Side-chain changes in a nanobody modelled against a Death-on-curing protein

The target, a Death-on-curing protein sequence from Eubacteriales: MKRISVEQVIKLHDKLVGATGGHTGVRDFKLLESALNNAYATFDGRDLYEALEAKCANICFCMVYNHPFIDGNKRIGLYVMLILLEYNEMKLDFSQDDLVDLGLGIANGTYKQDYIQKWIIDHKV

The starting nanobody binder, numbered sequentially rather than by an antibody scheme: QVQLVESGGGSVQAGGSLRLSCAASGSFFVILRMGWYRQAPGKQRELVAAITISGSADYADFVKGRFTISRDNAKNTVYLQMNSLKPEDTAVYYCKAFSLILGPEPSADDYWGQGTQVTVSS

A model of the two together, with the target as the first chain:
Amino acid sequence: MKRISVEQVIKLHDKLVGATGGHTGVRDFKLLESALNNAYATFDGRDLYEALEAKCANICFCMVYNHPFIDGNKRIGLYVMLILLEYNEMKLDFSQDDLVDLGLGIANGTYKQDYIQKWIIDHKV
Amino acid sequence: QVQLVESGGGSVQAGGSLRLSCAASGSFFVILRMGWYRQAPGKQRELVAAITISGSADYADFVKGRFTISRDNAKNTVYLQMNSLKPEDTAVYYCKAFSLILGPEPSADDYWGQGTQVTVSS
């Protein structure tokens, strides 16, 4: 699976915050590394998250849960997930309303990792 | 928020080649997919080729290996190399990009260029 580096995520976050006027910066670098690497964890020599959808949903969820940036953790989590899916050849088709609904449910805690994974599956081309 | 500008169109004899370019510009965006569509007079707009952020390409069946799509992510530019051109390739060629818009709320949308004319003479 093609991955996204910590450096690439920080650059993306800088662009996102530049567009919105929020605070740049990593609040906790270790938690950022953890959010990006947890998806590749193994247990008894098996991947904890086997499917690409499961890995990408986990990254999105952990970015929100770990709160590694000062601002914009929910948005960066969502965008990193979408970019990583496309980078790994999973085409999604979704409306603006679909994307807004997903973002709101993640932000208010209604949508957990399992829901995010289902959302990805439901919007595959 | 994303503007697409096509270039490289023109007139060519059958069997010739053209290279189309489409440059995306704007503020605070990430292009997930780019591609080319074409529309001949009296016909529906149809997909020619598309390329993802990773460089994976899809081609319409009528391309039959004659066209090659490529992408320069650093320049937000997509290219269509068209070889062995036929009169039936005569059309307006449109660039399309599916893009994330980095803003206060999550946003994604399709953007279209104005089109560039390709004319292939017998």

All structures and binding effects described here were computed, not measured.

(1) The first mutant changed the binder's CDR3: I to E at position 101, L to I at 102 and P to K at 106. The I101 backbone had hydrogen-bonded to target Y79, L102 had touched target L12, K15, L16 and Y79, and P106 had rested on target L78 and L99. The mutant was predicted to bind less well than the starting design, which remained the current lead. No reliable placement emerged, though new charges may have suited this largely nonpolar surface poorly.

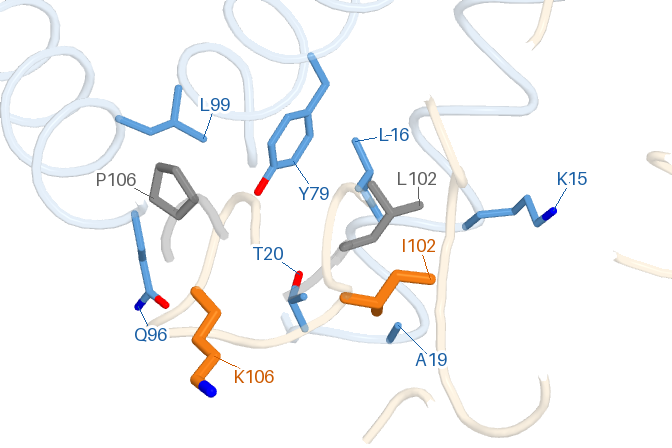
L to I at 102 and P to K at 106 near target L16, Y79 and L99, with old side chains gray, new ones orange and target residues blue. Throughout, dashed lines are the polar contacts of just the one model drawn; the text counts only contacts that most of the models share.

(2) This mutant combined L to N at position 32 in CDR1, P to Q at 106 and A to F at 108. L32 had contacted target I83 and E86, while A108, near P106, had touched target F94. With these changes, predicted binding was much weaker. The complex could not be modelled confidently; polar replacements at nonpolar contacts, or crowding at 108, were possible causes.

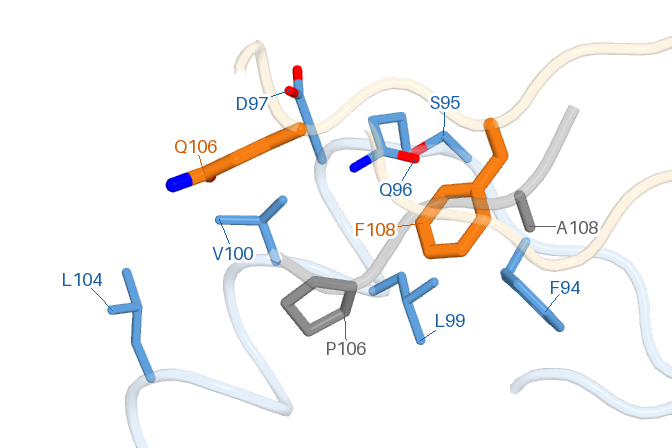
P to Q at 106 and A to F at 108, overlaid on the earlier pose, near target F94, Q96 and L99.

(3) In CDR2, I to R at position 53 accompanied S to M at 54. I53 had lain against target E86 and Y87, and S54 had touched target Y87 and hydrogen-bonded to E89. The computed effect was strongly unfavorable. The binder's position became uncertain, suggesting that long side chains fitted badly here, even an arginine near acidic residues.

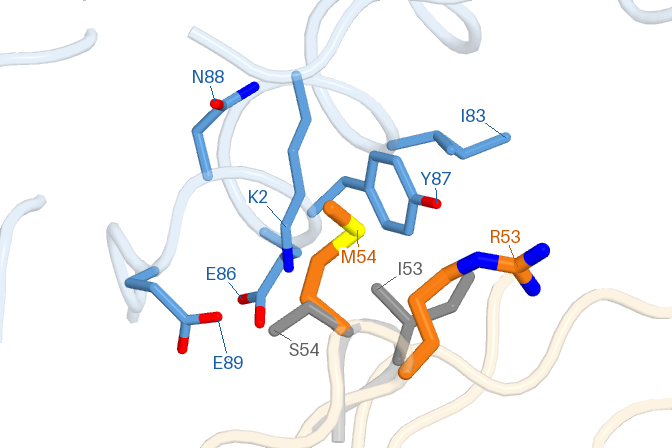
I to R at 53 and S to M at 54, overlaid on the earlier pose, near target E86, Y87 and E89.

(4) CDR1 received F to Y at position 29 and V to Q at 30. F29 had only grazed target K15, whereas V30 had packed against target I83. Predicted binding deteriorated sharply relative to the current lead. No dependable pose was found, but glutamine was plausibly a poor partner for the target's hydrophobic isoleucine.

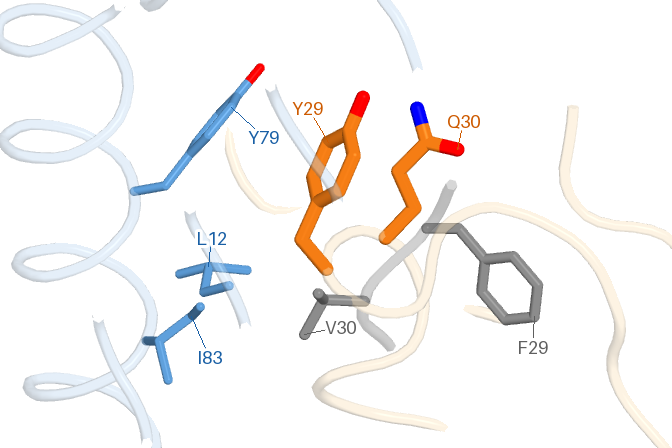
F to Y at 29 and V to Q at 30, overlaid on the earlier pose, near target L12, Y79 and I83.

(5) The changes were T to S at position 52, S to G at 54 and P to I at 106. T52 had brushed target E89 and K91, S54 had engaged target Y87 and E89, and P106 had covered target L78 and L99. Predicted affinity rose greatly, and this mutant became the current lead, with all three changes carried forward. S52 touched target E86 and hydrogen-bonded to E89, and the G54 backbone bonded to target K2. I106 kept proline's contacts, including a backbone bond to target Q96, and also reached target K74, R75 and Y79. Fuller nonpolar packing and a closer-fitting CDR2 probably helped, although their contributions were not separated.

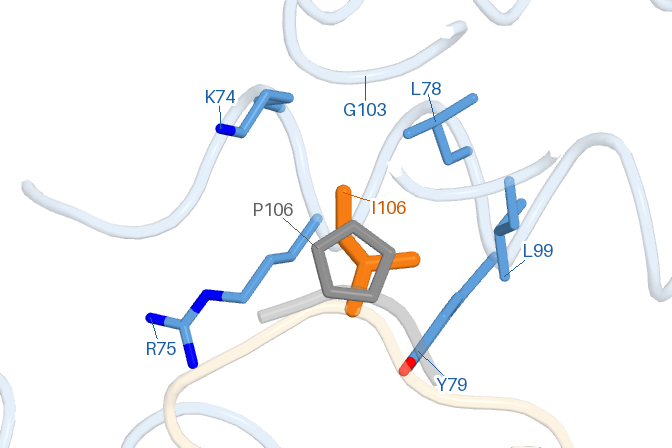
P to I at 106 among target K74, R75, L78, Y79 and L99.

(6) This mutant carried L to W at position 100 and G to Y at 103. L100 had nestled against target Y79, L82 and I83, and the G103 backbone had hydrogen-bonded to target R75. It was predicted to hold the target far less well than the current lead. Its placement was unresolved, perhaps because the large rings overfilled closely fitted sites.

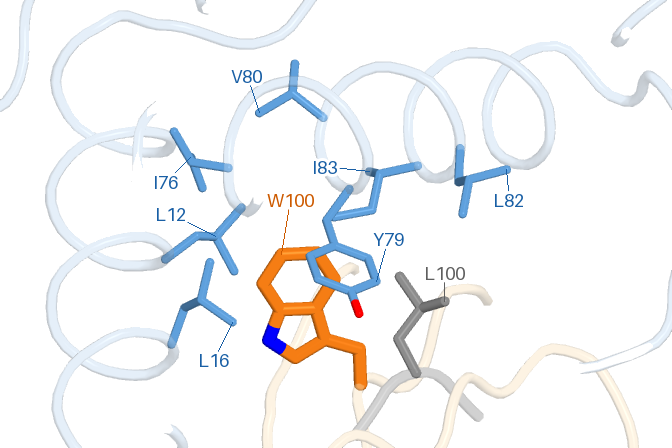
L to W at 100 near target Y79, L82 and I83.

(7) D to G at position 58 joined F to Y at 98 and G to L at 103. D58 had formed a salt bridge with target K91, F98 had contacted target F94, and G103 had bonded to target R75. So altered, the binder was expected to bind much more weakly. Positions 58 and 103 made no stable contact, and Y98 only skimmed target L92 and F94. Binder L102 and P104 also lost packing, which new contacts from V30 and E105 apparently could not offset.

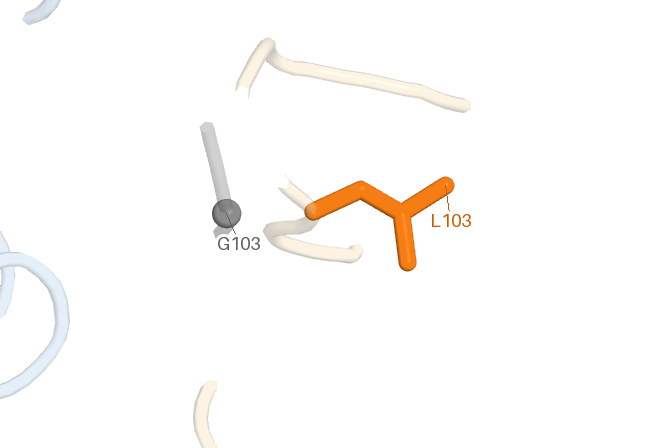
G to L at 103, with the old binder overlaid on the new pose and no target residue close enough to draw.

(8) S to G at position 56 was paired with D to Y at 109. S56 had leaned on target E89, while D109 had no consistent partner. The computed effect was favorable, and this mutant became the current lead, keeping both changes. The G56 backbone hydrogen-bonded to target E89, and Y109 packed against target Q96. Either gain might have outweighed the loss of packing by binder F28 and L102 on target K15.

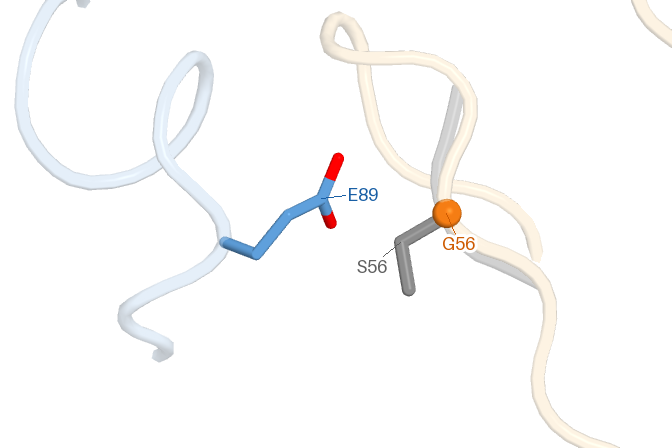
S to G at 56 beside target E89.

(9) The changes were L to I at position 32 and G to A at 54. L32 had touched target I83 and E86, and the G54 backbone had bonded to target K2. Modelled binding worsened greatly against the current lead. I32 kept the same partners, but A54 traded the bond for contact with target Y87, while binder V30, R33 and L100 lost some packing. Even small differences in shape seemed to disturb neighboring residues.

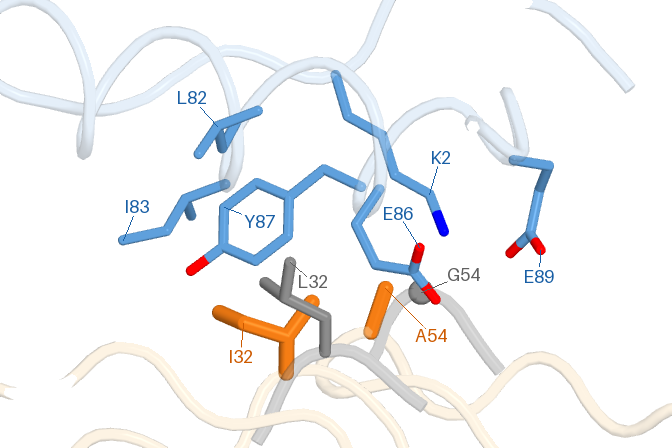
L to I at 32 and G to A at 54 near target K2, I83, E86 and Y87.

(10) This mutant combined G to F at position 56 with F to Y at 98. G56 had bonded through its backbone to target E89, and F98 had rested on target F94. Predicted affinity fell steeply. F56 packed on target E89 without the bond, binder S52 lost its own bond to that glutamate, and Y98 again scarcely reached target F94. Weakening both the polar and the aromatic contact offered a likely explanation.

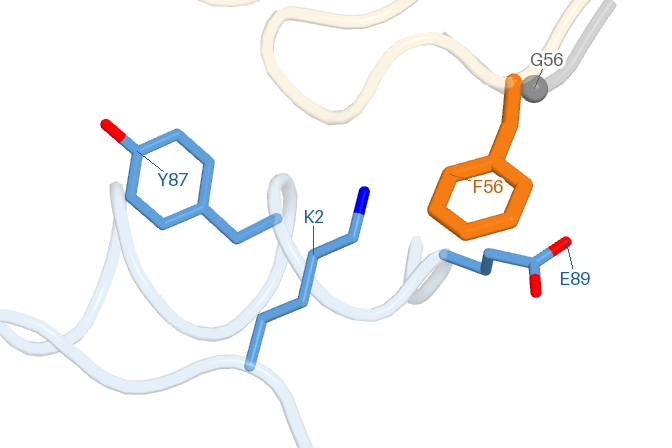
G to F at 56 near target K2, Y87 and E89.

(11) G to L at position 54 accompanied S to N at 107. Both original residues had made backbone hydrogen bonds, to target K2 and Y79 respectively. The mutant was predicted to bind far worse than the current lead. No trustworthy pose resulted, although the decline was consistent with limited room at 54.

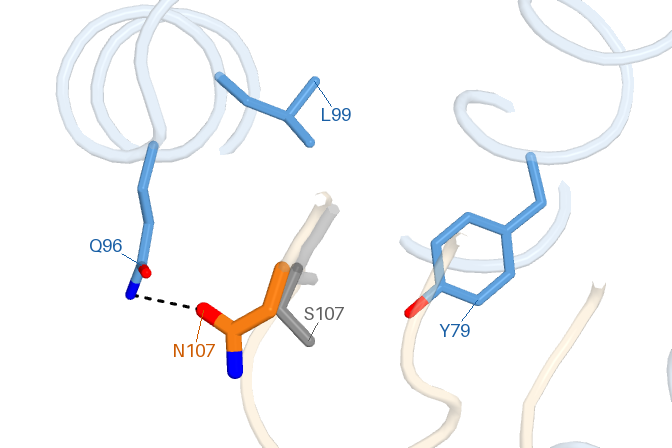
S to N at 107 near target Y79, Q96 and L99.

(12) CDR3 received G to N at position 103, E to S at 105 and S to E at 107. G103 had bonded to target R75, E105 had grazed target Y79, and the S107 backbone had bonded to that tyrosine. With these changes, computed binding was much weaker. S105 remained marginal, and E107 kept the bond while adding contact with target Q96. N103 merely brushed target L16, T20 and R75, making the lost backbone bond the likeliest cause.

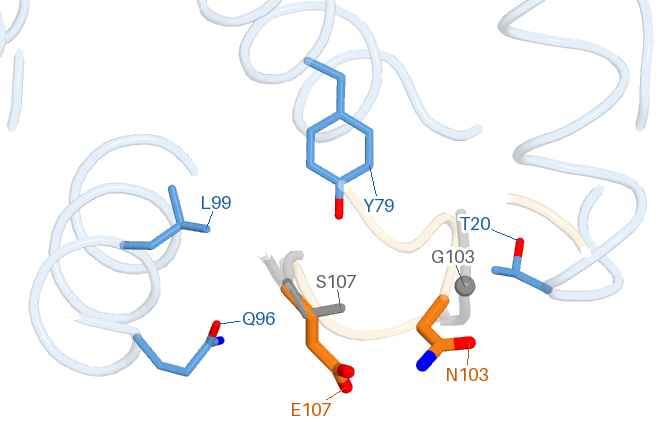
G to N at 103 and S to E at 107 near target T20, Y79 and Q96.

(13) D to N at position 58 was combined with Y to D at 109, which restored the starting residue. D58 had paired with target K91, and Y109 had touched target Q96. The predicted effect was unfavorable. Neutral N58 hardly met the lysine and D109 had no lasting contact, so the lost salt bridge, the lost packing or both could have been responsible.

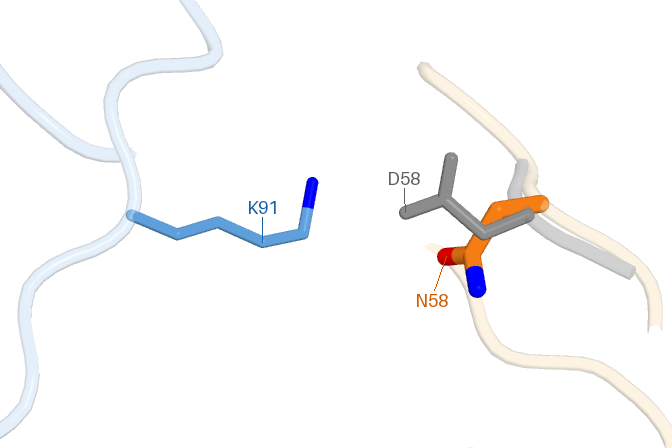
D to N at 58 beside target K91.

(14) The changes were S to K at position 52 and I to H at 53. S52 had touched target E86 and bonded to E89, and I53 had packed on target E86 and Y87. Predicted binding declined sharply from the current lead. The binder could not be placed with confidence, suggesting again that fit mattered more here than offering positive charge to the target's glutamates.

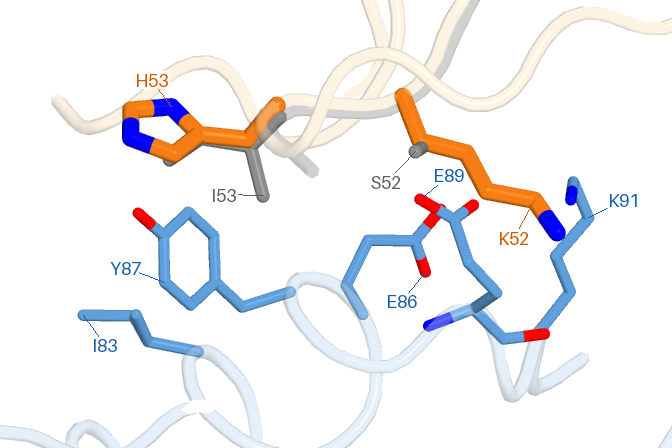
S to K at 52 and I to H at 53, overlaid on the earlier pose, near target E86, Y87 and E89.

(15) L to V at position 32 was paired with G to F at 54. L32 had contacted target I83 and E86, and G54 had bonded to target K2. Computed affinity dropped far below that of the current lead. The pose shifted, neither new residue held a stable contact, and binder V30, R33 and S52 lost packing. Valine may have been too short, or phenylalanine too bulky.

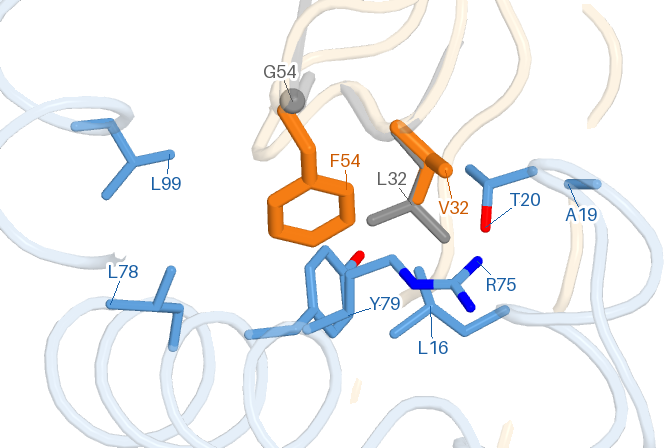
L to V at 32 and G to F at 54, with the old binder overlaid on the new pose, and target L16, R75 and Y79.

(16) This mutant carried R to T at position 33, L to F at 100 and I to T at 106. R33 had formed a salt bridge with target E86 and a hydrogen bond to the target L92 backbone, while L100 and I106 had both packed around target Y79. It was predicted to bind far less well than the current lead. The pose was uncertain, but threonine could presumably replace neither arginine's charge and reach nor isoleucine's nonpolar bulk.

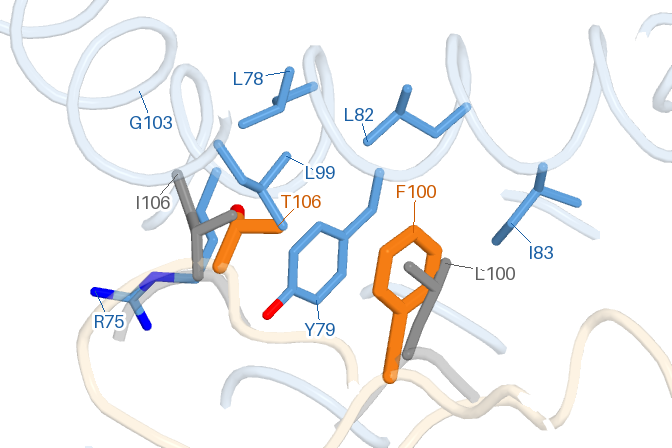
L to F at 100 and I to T at 106 near target L78, Y79, L82 and I83.

Mutant 8 was the best design overall, with a confidently modelled interface and much stronger predicted binding than the start. It carried S52, G54, G56, I106 and Y109.

Its sequence: QVQLVESGGGSVQAGGSLRLSCAASGSFFVILRMGWYRQAPGKQRELVAAISIGGGADYADFVKGRFTISRDNAKNTVYLQMNSLKPEDTAVYYCKAFSLILGPEISAYDYWGQGTQVTVSS

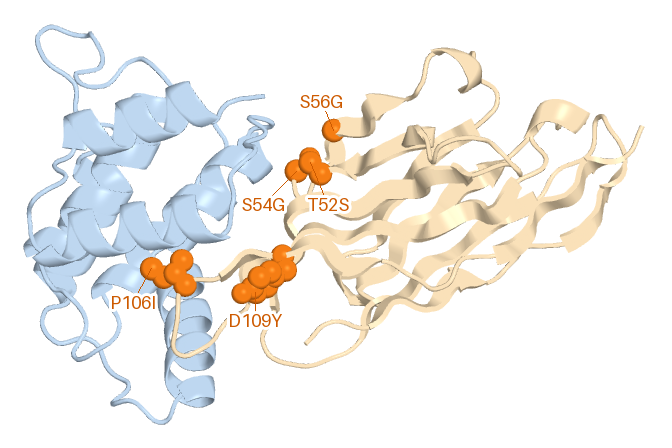
The final complex, with the target pale blue, the binder pale orange and side chains differing from the start as orange spheres.

Because every mutant combined changes, preferences at single positions remained inferences. The predictions favored aliphatic binder residues on the target's helices: V30 and L32 against I83, I53 against E86 and Y87, L100 against Y79, L82 and I83, L102 against L12 and L16, and I106 against L78, Y79 and L99. Binder F98 suited target F94, and Y109 suited target Q96. The favored charge pairs were binder R33 with target E86 and binder D58 with target K91. Small binder residues were preferred where hydrogen bonds formed at close range: S52 and G56 with target E89, G54 with K2, G103 with R75, S107 with Y79 and A108 with Q96. The predictions argued against replacing these glycines, putting larger rings at 100 or polar residues at 30 and 106, introducing long basic residues at 52 or 53, and even conservative changes at 32 and 98.